Nanobody design against divinyl protochlorophyllide a 8-vinyl-reductase

The target is a divinyl protochlorophyllide a 8-vinyl-reductase from Pseudomonadota, or possibly one domain of that enzyme.

Target sequence: MSITSTDAGAVIGPNAITRMAEALGTLTGDARRRDIFASADLASYLASPPTRMIPETDVARLHRAVIEAMGETEAAIVSREAGRLTGDYLLANRIPAMAQRVLKLLPRALAARILVAAIARHAWTFAGAGDFTYDFSPRLSLRLKGSPICRELRTQEPACAYFAATFERVFGAILGPTLRVTETECEAAGASACVFDVRW

Starting nanobody (VHH): QVQLVESGGGLVQPGGSLRLSCAASGSISSFNVMGWYRQAPGEQRESVASMFRNGVTFYADSVKGRFTISRDNAKNTVALQMNSLKPEDTAVYYCHALRKSRGGFEDYWGQGTQVTVSS

This is the structural model for those sequences.
């Protein structure tokens, strides 16, 4: 029996909290990070960093608190760094080193298809109750509907820099350093989904 | 098209001071963040100090109280005043600038300037 995406129990991986905490500390300092986490009622995560899946609503609250504290532009800068750190973690700890070596030997177009298919198979770890899809025509785009970060935000600019930077770090490590990911549409800014354009 | 050029590095004794400067070819007011990173041999590059456009600054704990970041919009430079230098501050120091675009980011890096603290 499937439980719908509106269930209060939807969870995602702990990097969404722990890498945001790390990025805030690096970019804004310990005091500012502490105040932001407290304002989101998430201070316990600083005292005891999560090692297991966490409620996606905690992630949404954290991103809202960062935007409220520093504005959309600076929040995006923090979220980008958190995404980069998340990508580092995934490359070191979740994607087998042999798989990475094999993918780097393949033509980039084939490696991209294999990598994105693997990411989609594990989408529940970062999409929570949302849906992740992709399309290669005319070039690779990634689509996240019901984003744990953006679903209840209202912003002027795309707000999912965390995901864009995570994809950029992981795809870039395997497909080459010129790879870039841009969020071209975002639910927080009024689109029907968050869309990420991938270029290499 | 933005170029960042560092200057002011060199050899200094422990307890001494250096002032690094970063000149930008474009207007520094267009960047959302400017700052300094450093990398010692065999280590990862780390953030030392940064300044957001609104003037908010950050310093790594290891340099807090000893280093001061500043900018001069008229001269189009950002500077790092480094006082009470220690051997562990020895590294290549890089100027960094970040511009946010819609849905993306542009990073700019200088080529680096060596700072060596040794007796």
């Amino acid at each position: 029996m499937s439980i719908t995406s509106t269930d209060a129990g939807a969870v995602i991986g702990p990097n969404a909290i722990t890498r945001m905490a790390e990025a805030l500390g690096t970019l804004t300092g310990d005091a500012r990070r502490r105040d932001i986490f407290a304002s989101a009622d998430l201070a316990s995560y600083l005292a005891s960093p999560p090692t297991r899946m966490i409620p996606e609503t905690d992630v949404a609250r954290l991103h809202r608190a960062v935007i409220e504290a520093m504005g959309e532009t600076e929040a995006a800068i923090v979220s980008r760094e958190a995404g980069r750190l998340t990508g580092d973690y995934l490359l070191a700890n979740r994607i087998p080193a042999m798989a990475q070596r094999v993918l780097k030997l393949l033509p980039r177009a084939l490696a991209a298809r294999i990598l994105v298919a693997a990411i989609a198979r594990h989408a529940w770890t970062f999409a929570g109750a949302g849906d992740f899809t992709y399309d290669f025509s005319p070039r690779l785009s990634l689509r996240l509907k019901g984003s744990p970060i953006c679903r209840e935000l209202r912003t002027q600019e795309p707000a999912c820099a965390y995901f864009a930077a995570t994809f950029e770090r992981v795809f870039g490590a395997i497909l080459g350093p010129t790879l870039r990911v841009t969020e071209t549409e975002c639910e927080a800014a009024g689109a029907s989904a968050c869309v990420f354009d991938v270029r290499w | 098209q933005v170029q960042l050029v560092e200057s002011g590095g060199g050899l200094v004794q422990p307890g001494g001071s250096l002032r690094l400067s970063c000149a930008a070819s474009g207007s520094i007011s267009s960047f959302n963040v400017m700052g300094w990173y450093r990398q010692a041999p065999g280590e990862q590059r780390e953030s030392v100090a940064s300044m957001f456009r609104n003037g908010v600054t950050f310093y790594a704990d290891s340099v807090k109280g000893r280093f001061t970041i500043s900018r001069d919009n008229a001269k189009n430079t950002v500077a790092l005043q480094m006082n009470s230098l220690k051997p562990e501050d020895t590294a290549v120091y890089y100027c960094h600038a970040l511009r946010k675009s819609r849905g993306g980011f542009e990073d700019y890096w200088g080529q680096g300037t060596q700072v060596t603290v040794s007796s």

The site is largely helical, taking in target residues Gly25 to Arg32 and Met70 to Arg80. Beside them lie Ala161, a loop carrying Glu157 and Pro158, and a strand from Val181 to Thr184. Both chains are numbered sequentially, not by an antibody scheme. All structures and binding changes here are computational predictions, not observations. Every mutation is in the nanobody, and each trial is compared with the baseline, the best design up to that point.

Trial 1 combines Asn54→Ser in CDR2 with Lys100→Arg in CDR3. Asn54 only grazes target Glu74, while Lys100 rests against target Thr73 and Ala76. Predicted binding is stronger, and both mutations enter the baseline. Ser54 hydrogen-bonds to Glu74, and Arg100 keeps the lysine's contacts while adding a hydrogen bond to the backbone of target Pro158. Either new bond could account for the gain.

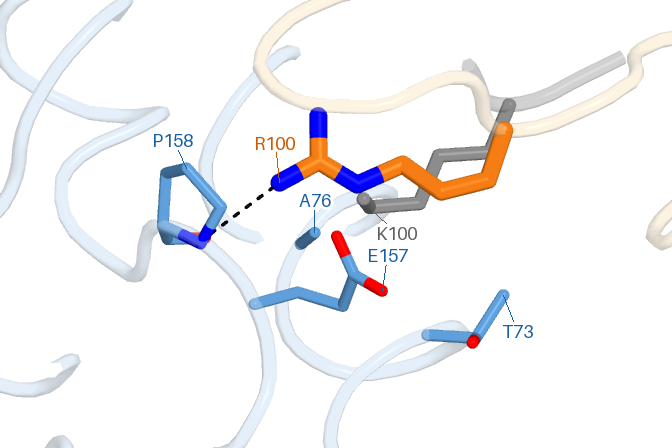
Lys100→Arg beside target Thr73, Ala76, Glu157 and Pro158, with the old side chain gray, the new one orange and target residues blue. The close-ups each come from a single predicted structure, whose polar contacts are dashed; the description keeps to bonds found in a majority of the models.

Trial 2 makes Val33→Ser in CDR1 and Asp107→Asn in CDR3. Val33 touches target Ile77, and Asp107 forms a salt bridge with target Arg80. The pair is computed to be strongly unfavorable, and the variant has no reliable placement on the target. Serine offers Ile77 less nonpolar surface and asparagine lacks the charge for a salt bridge, so both are plausible causes.

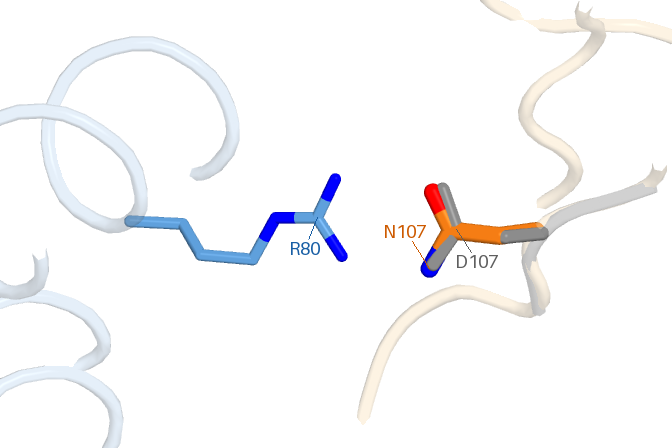
Asp107→Asn near target Arg80, overlaid on the baseline pose.

In trial 3, Val33→Asp accompanies Arg100→Lys. The valine contacts target Ile77, and the arginine reaches target Thr73, Ala76 and the Pro158 backbone. Predicted binding is much weaker, with no dependable binding mode. Since the starting design docks with lysine at 100, the likelier problem is a carboxylate set against hydrophobic Ile77.

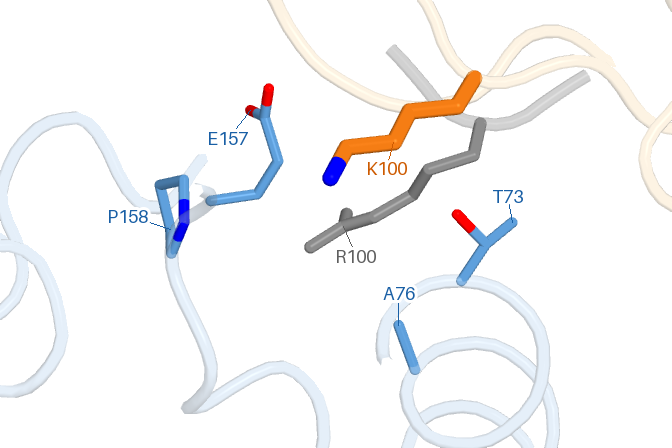
Arg100→Lys, overlaid on the baseline pose, with target Thr73, Ala76, Glu157 and Pro158.

Trial 4 pairs Phe52→Lys in CDR2 with Arg100→Asn. The phenylalanine ring lies against target Leu27, Glu74 and Ile77, while Arg100 spans Thr73, Ala76 and Pro158. This is computed to be highly unfavorable, and the complex cannot be modelled with confidence. Lysine probably suits the nonpolar leucine and isoleucine poorly despite the nearby glutamate, and asparagine may be too short to replace the arginine.

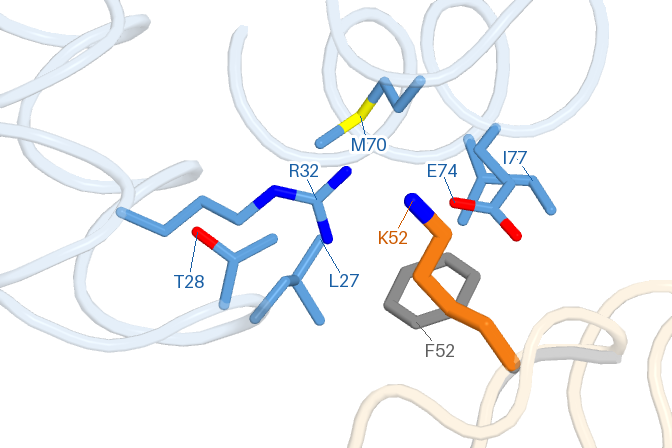
Phe52→Lys, overlaid on the baseline pose, among target Leu27, Met70, Glu74 and Ile77.

Trial 5 introduces Arg53→Pro in CDR2 and Gly104→Ser in CDR3. Arg53 has no consistent partner, and Gly104 just brushes target Thr182. The variant's predicted binding is weaker. Pro53 finds no partner either, Ser104 only skims target Val181 and Thr182, and nanobody Phe52 loses touch with target Ile77. The mutated residues' contacts explain little, but adding proline or removing glycine may restrict the loop backbones.

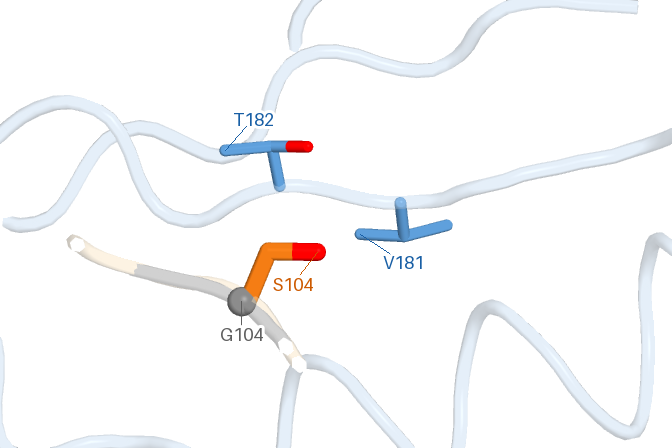
Gly104→Ser next to target Val181 and Thr182.

Trial 6 brings together Val56→Ala and Phe58→Tyr in CDR2 and Gly103→Ala in CDR3. Val56 is in marginal contact with target Arg32, Phe58 covers target Thr26 and Leu27, and Gly103 makes a backbone-to-backbone hydrogen bond with target Glu183. Together they give far weaker predicted binding. Tyr58 extends to target Thr28 and Gly29, and Ala56 stays marginal. Ala103 bonds to target Thr182 in place of Glu183, while nanobody Arg102 leaves target Pro158 and Phe52 leaves Ile77. The added methyl at 103 may shift CDR3 along the strand, though no mutation is isolated.

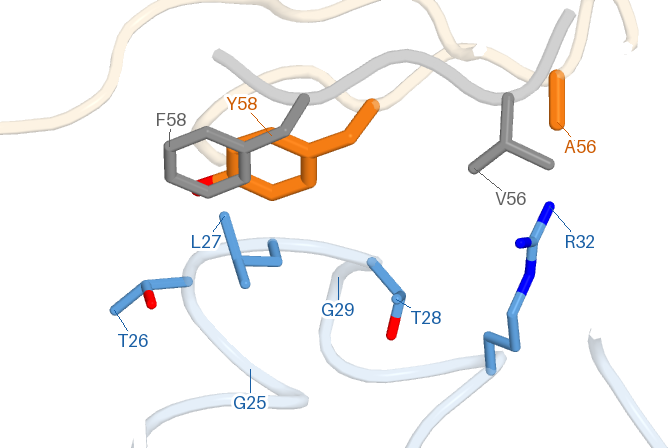
Phe58→Tyr and Val56→Ala with target Gly25 to Gly29 and Arg32.

Trial 7 changes CDR3 with Leu98→Ile, Arg102→Leu and Phe105→Glu. Leu98 touches target Ile77, and Arg102 forms a salt bridge with target Glu157 and leans on Pro158. Phe105 sits among target Ala76, Ile77, Arg80 and Ala161. The set is computed to be very unfavorable, leaving the binding mode unresolved. Putting a charge into the mostly nonpolar seat of Phe105 is a likely cause, and the removal of the salt bridge may add to it.

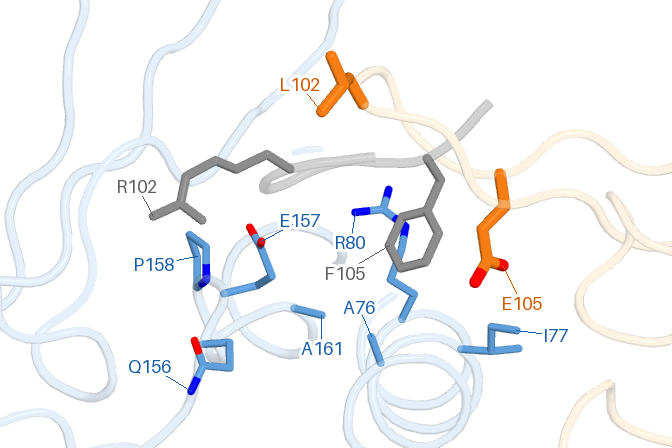
Phe105→Glu and Arg102→Leu with target Ala76, Ile77, Arg80, Glu157, Pro158 and Ala161.

Trial 8 tests Val56→Trp, Leu98→Trp and Gly104→Thr. The original residues respectively graze target Arg32, contact Ile77 and graze Thr182. Predicted binding comes out much weaker. Trp56 lies against target Thr28 and Arg32, Trp98 reaches Ile77 and Arg80, and Thr104 stays peripheral. However, nanobody Ser54 loses its bond to Glu74, Phe52 loses Ile77 and Arg102 loses Pro158. The large rings may gain their contacts by displacing their neighbors.

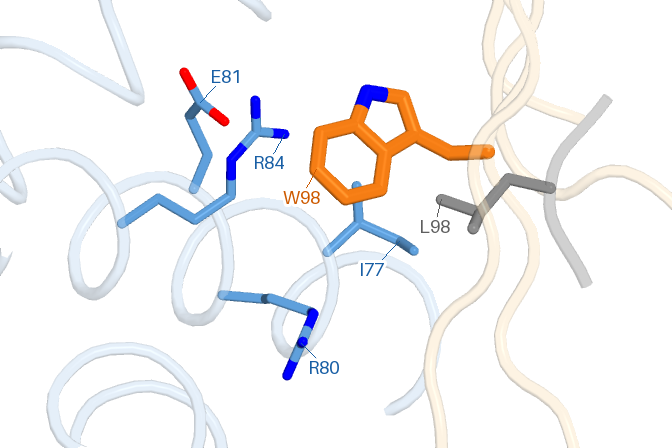
Leu98→Trp near target Ile77, Arg80, Glu81 and Arg84.

Trial 9 couples Phe58→Ile, at the contact with target Thr26 and Leu27, with Leu98→Asp, at the contact with target Ile77. The result is computed to be strongly unfavorable, and no trustworthy pose emerges. As in trial 3, a carboxylate takes a position facing Ile77, where shedding its water would probably be costly. Losing the ring at 58 may also contribute.

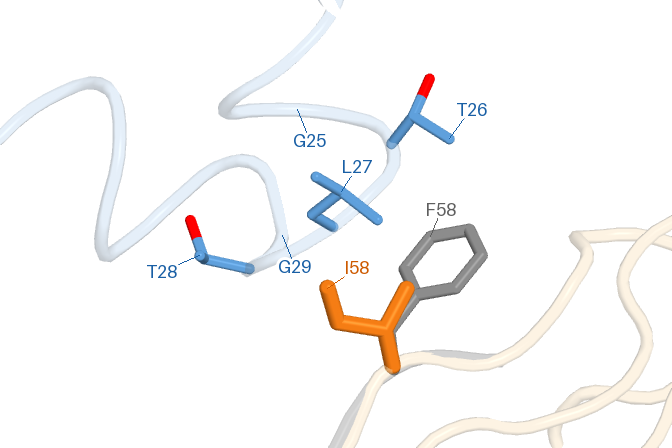
Phe58→Ile, overlaid on the baseline pose, beside target Gly25 to Gly29.

Trial 10 makes Asn32→Asp in CDR1 and Val56→Ile. Nanobody Asn32 rests on target Thr73, and Val56 hardly reaches target Arg32. The pair is computed to be favorable and is carried forward. Asp32 keeps the Thr73 contact, Ile56 now sits against Arg32, and nanobody Ser54 gains a second, backbone hydrogen bond to target Glu74. Isoleucine's extra carbon plausibly closes a small gap, while the contacts show no clear role for the aspartate's charge.

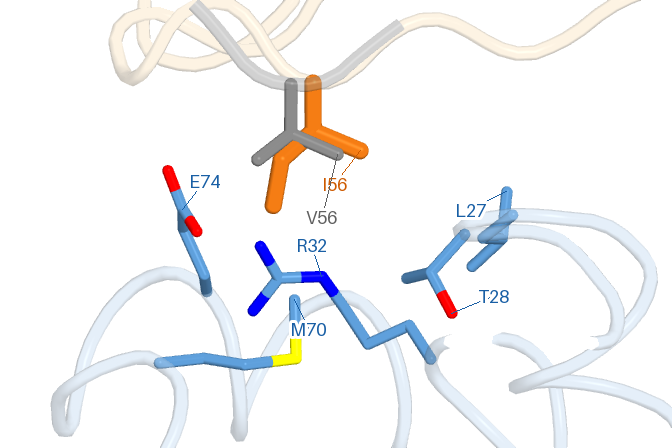
Val56→Ile among target Leu27, Thr28, Arg32, Met70 and Glu74.

Trial 11 joins Phe52→Glu with Asp107→Trp. Phe52 contacts target Leu27, Glu74 and Ile77, and Asp107 pairs with target Arg80. Predicted binding is far weaker, and the nanobody's position becomes uncertain. Glutamate would bring a charge to a nonpolar patch and could repel Glu74, while tryptophan cannot form the salt bridge. Either might be enough.

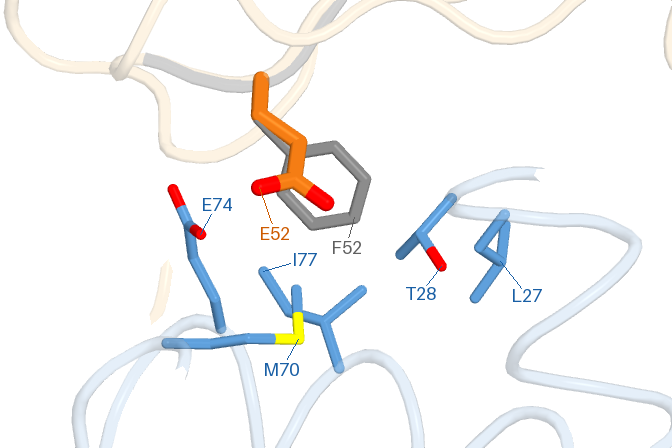
Phe52→Glu, overlaid on the baseline pose, with target Leu27, Met70, Glu74 and Ile77.

Trial 12 applies Val33→Leu, Arg53→Ser and Phe58→Tyr. Val33 meets target Ile77, Arg53 now lightly brushes target Glu74, and Phe58 lies over target Thr26 and Leu27. Predicted binding is stronger, so all three join the baseline. Leu33 keeps the Ile77 contact and Ser53 remains peripheral. Tyr58 adds target Gly25, and nanobody Ile56 gains target Met70. Leucine may fit Ile77 more snugly, but the credit cannot be divided. Tyrosine's presence here suggests it was not the main difficulty in trial 6.

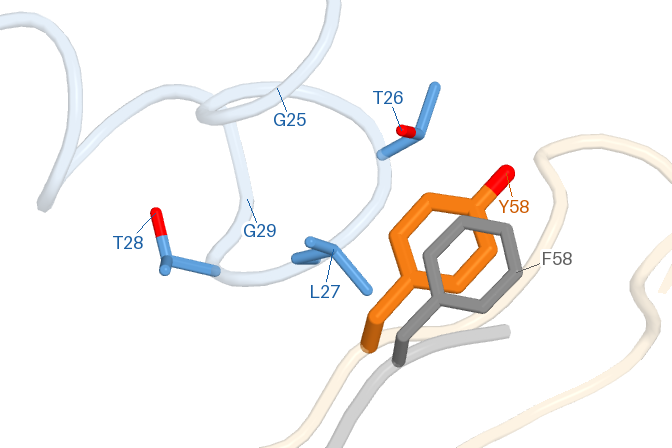
Phe58→Tyr along target Gly25 to Gly29.

Trial 13 consists of Tyr58→Ile and Leu98→Met. The tyrosine covers target Gly25, Thr26 and Leu27, and the leucine touches target Ile77. The combination is computed to be unfavorable. Met98 reaches both Ile77 and Arg80, but Ile58 misses Gly25. Nanobody Ile56 also loses target Thr28 and Met70, and Ser54 loses its backbone bond to Glu74. A flat ring may seat CDR2 better than a branched chain does. Because this variant still docks with Ile58, Asp98 looks the more disruptive mutation in trial 9.

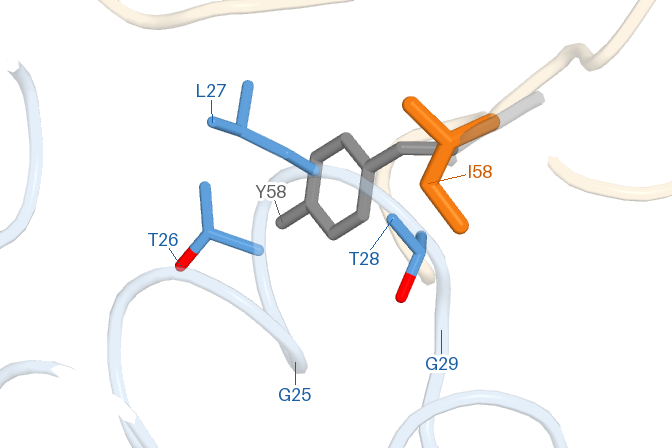
Tyr58→Ile facing target Gly25 to Gly29.

Trial 14 makes Tyr58→Phe, against target Gly25 to Leu27, and Asp107→Glu, at the salt bridge with target Arg80. Predicted binding is essentially unchanged, and the baseline stays. Phe58 covers the same residues, and Glu107 keeps the bridge. Unless the two effects cancel, the hydroxyl at 58 and the length of the acid at 107 matter little.

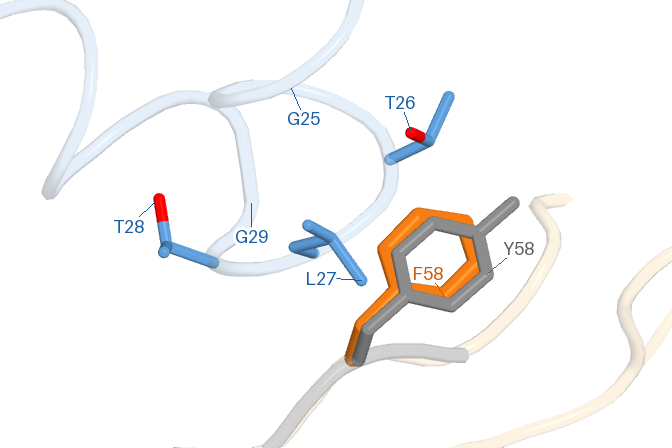
Tyr58→Phe with target Gly25 to Gly29.

Trial 15 combines Ser54→Asn and Tyr58→Arg. Ser54 bonds to target Glu74 through both side chain and backbone, and Tyr58 rests on target Gly25 to Leu27. Predicted binding is weaker. Asn54 bonds to Glu74 and the backbone of target Met70, while Arg58 bonds to the backbones of Gly25 and Thr26 and contacts Thr26 to Thr28. These polar contacts may not repay the cost of dehydrating and ordering longer side chains.

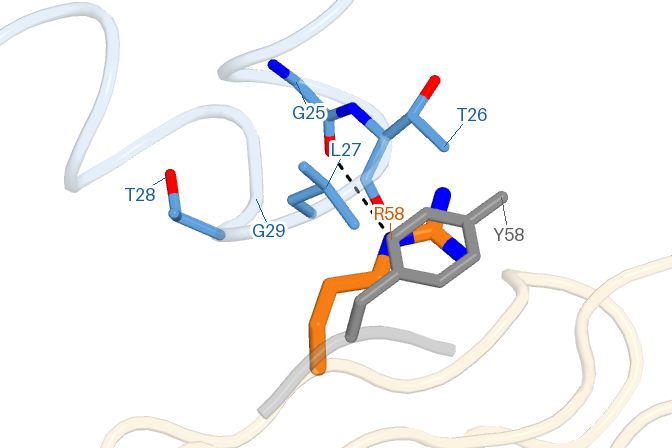
Tyr58→Arg beside target Gly25 to Gly29.

Trial 16 pairs Ile56→Leu with Arg100→Tyr. Ile56 touches target Thr28, Arg32 and Met70, and Arg100 lies on target Thr73 and Ala76 while bonding to the Pro158 backbone. These mutations are computed to be unfavorable. Tyr100 preserves the arginine's interactions and adds target Glu157, to which nanobody Arg102 gains a backbone bond. But Leu56 retains only Thr28, Ser54 loses its backbone bond, and Gly103 loses its bond to target Glu183. Leucine's different branching and tyrosine's bulk may each unsettle a loop.

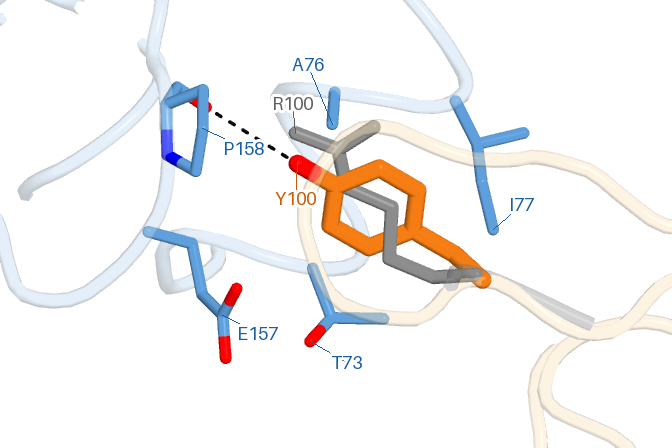
Arg100→Tyr with target Thr73, Ala76, Ile77, Glu157 and Pro158.

Trial 17 makes Leu98→Met, facing target Ile77, and Arg100→Gln, where the arginine engages target Thr73, Ala76 and Pro158. Much weaker predicted binding follows. Met98 still meets Ile77, but Gln100 only skims Glu72, Thr73, Ala76 and Pro158, without the hydrogen bond. Nanobody Ile56 loses target Met70, and Tyr58 loses Gly25. Glutamine probably lacks the necessary reach, although methionine, also present in trial 13, may share the blame.

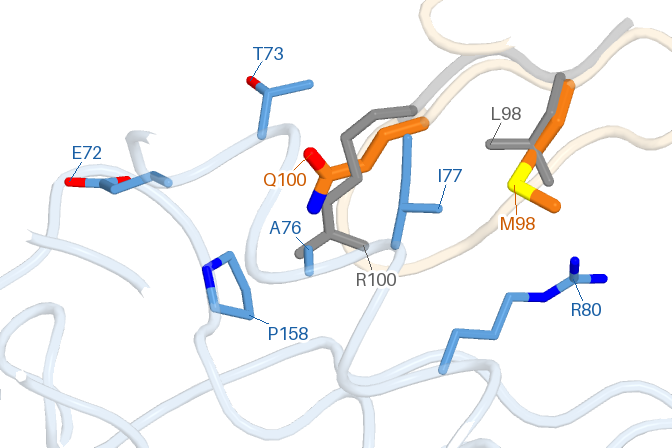
Arg100→Gln and Leu98→Met with target Glu72, Thr73, Ala76, Ile77, Arg80 and Pro158.

The best design overall is that of trial 12, carrying Asn32→Asp, Val33→Leu, Arg53→Ser, Asn54→Ser, Val56→Ile, Phe58→Tyr and Lys100→Arg. Its predicted binding is far stronger than the starting design's, and its interface is modelled with confidence.

Final nanobody: QVQLVESGGGLVQPGGSLRLSCAASGSISSFDLMGWYRQAPGEQRESVASMFSSGITYYADSVKGRFTISRDNAKNTVALQMNSLKPEDTAVYYCHALRRSRGGFEDYWGQGTQVTVSS

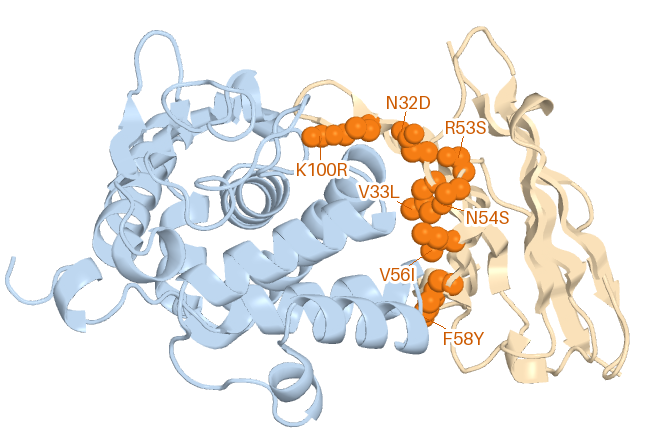
The whole final complex, with the target pale blue, the nanobody pale orange and side chains that differ from the start as orange spheres.

The predictions favor a hydrophobic cluster around target Ile77, supplied by nanobody Leu33, Phe52, Leu98 and Phe105. In CDR2 they favor serine at 54 for bonding to target Glu74, isoleucine at 56 against target Thr28, Arg32 and Met70, and phenylalanine or tyrosine at 58 over target Gly25 to Leu27. In CDR3 they favor arginine at 100 to reach the target's Pro158 backbone, glycines at 103 and 104 beside the strand carrying Glu183, and either acidic residue at 107 opposite target Arg80.

They disfavor charged or small polar residues in the Ile77 cluster, loss of the acid at 107, shorter side chains at 100, proline at 53, and tryptophans at 56 and 98. Extra contacts do not reliably strengthen predicted binding, particularly when neighboring ones are lost. Since every trial changes more than one residue, each of these preferences is an inference from combined mutations.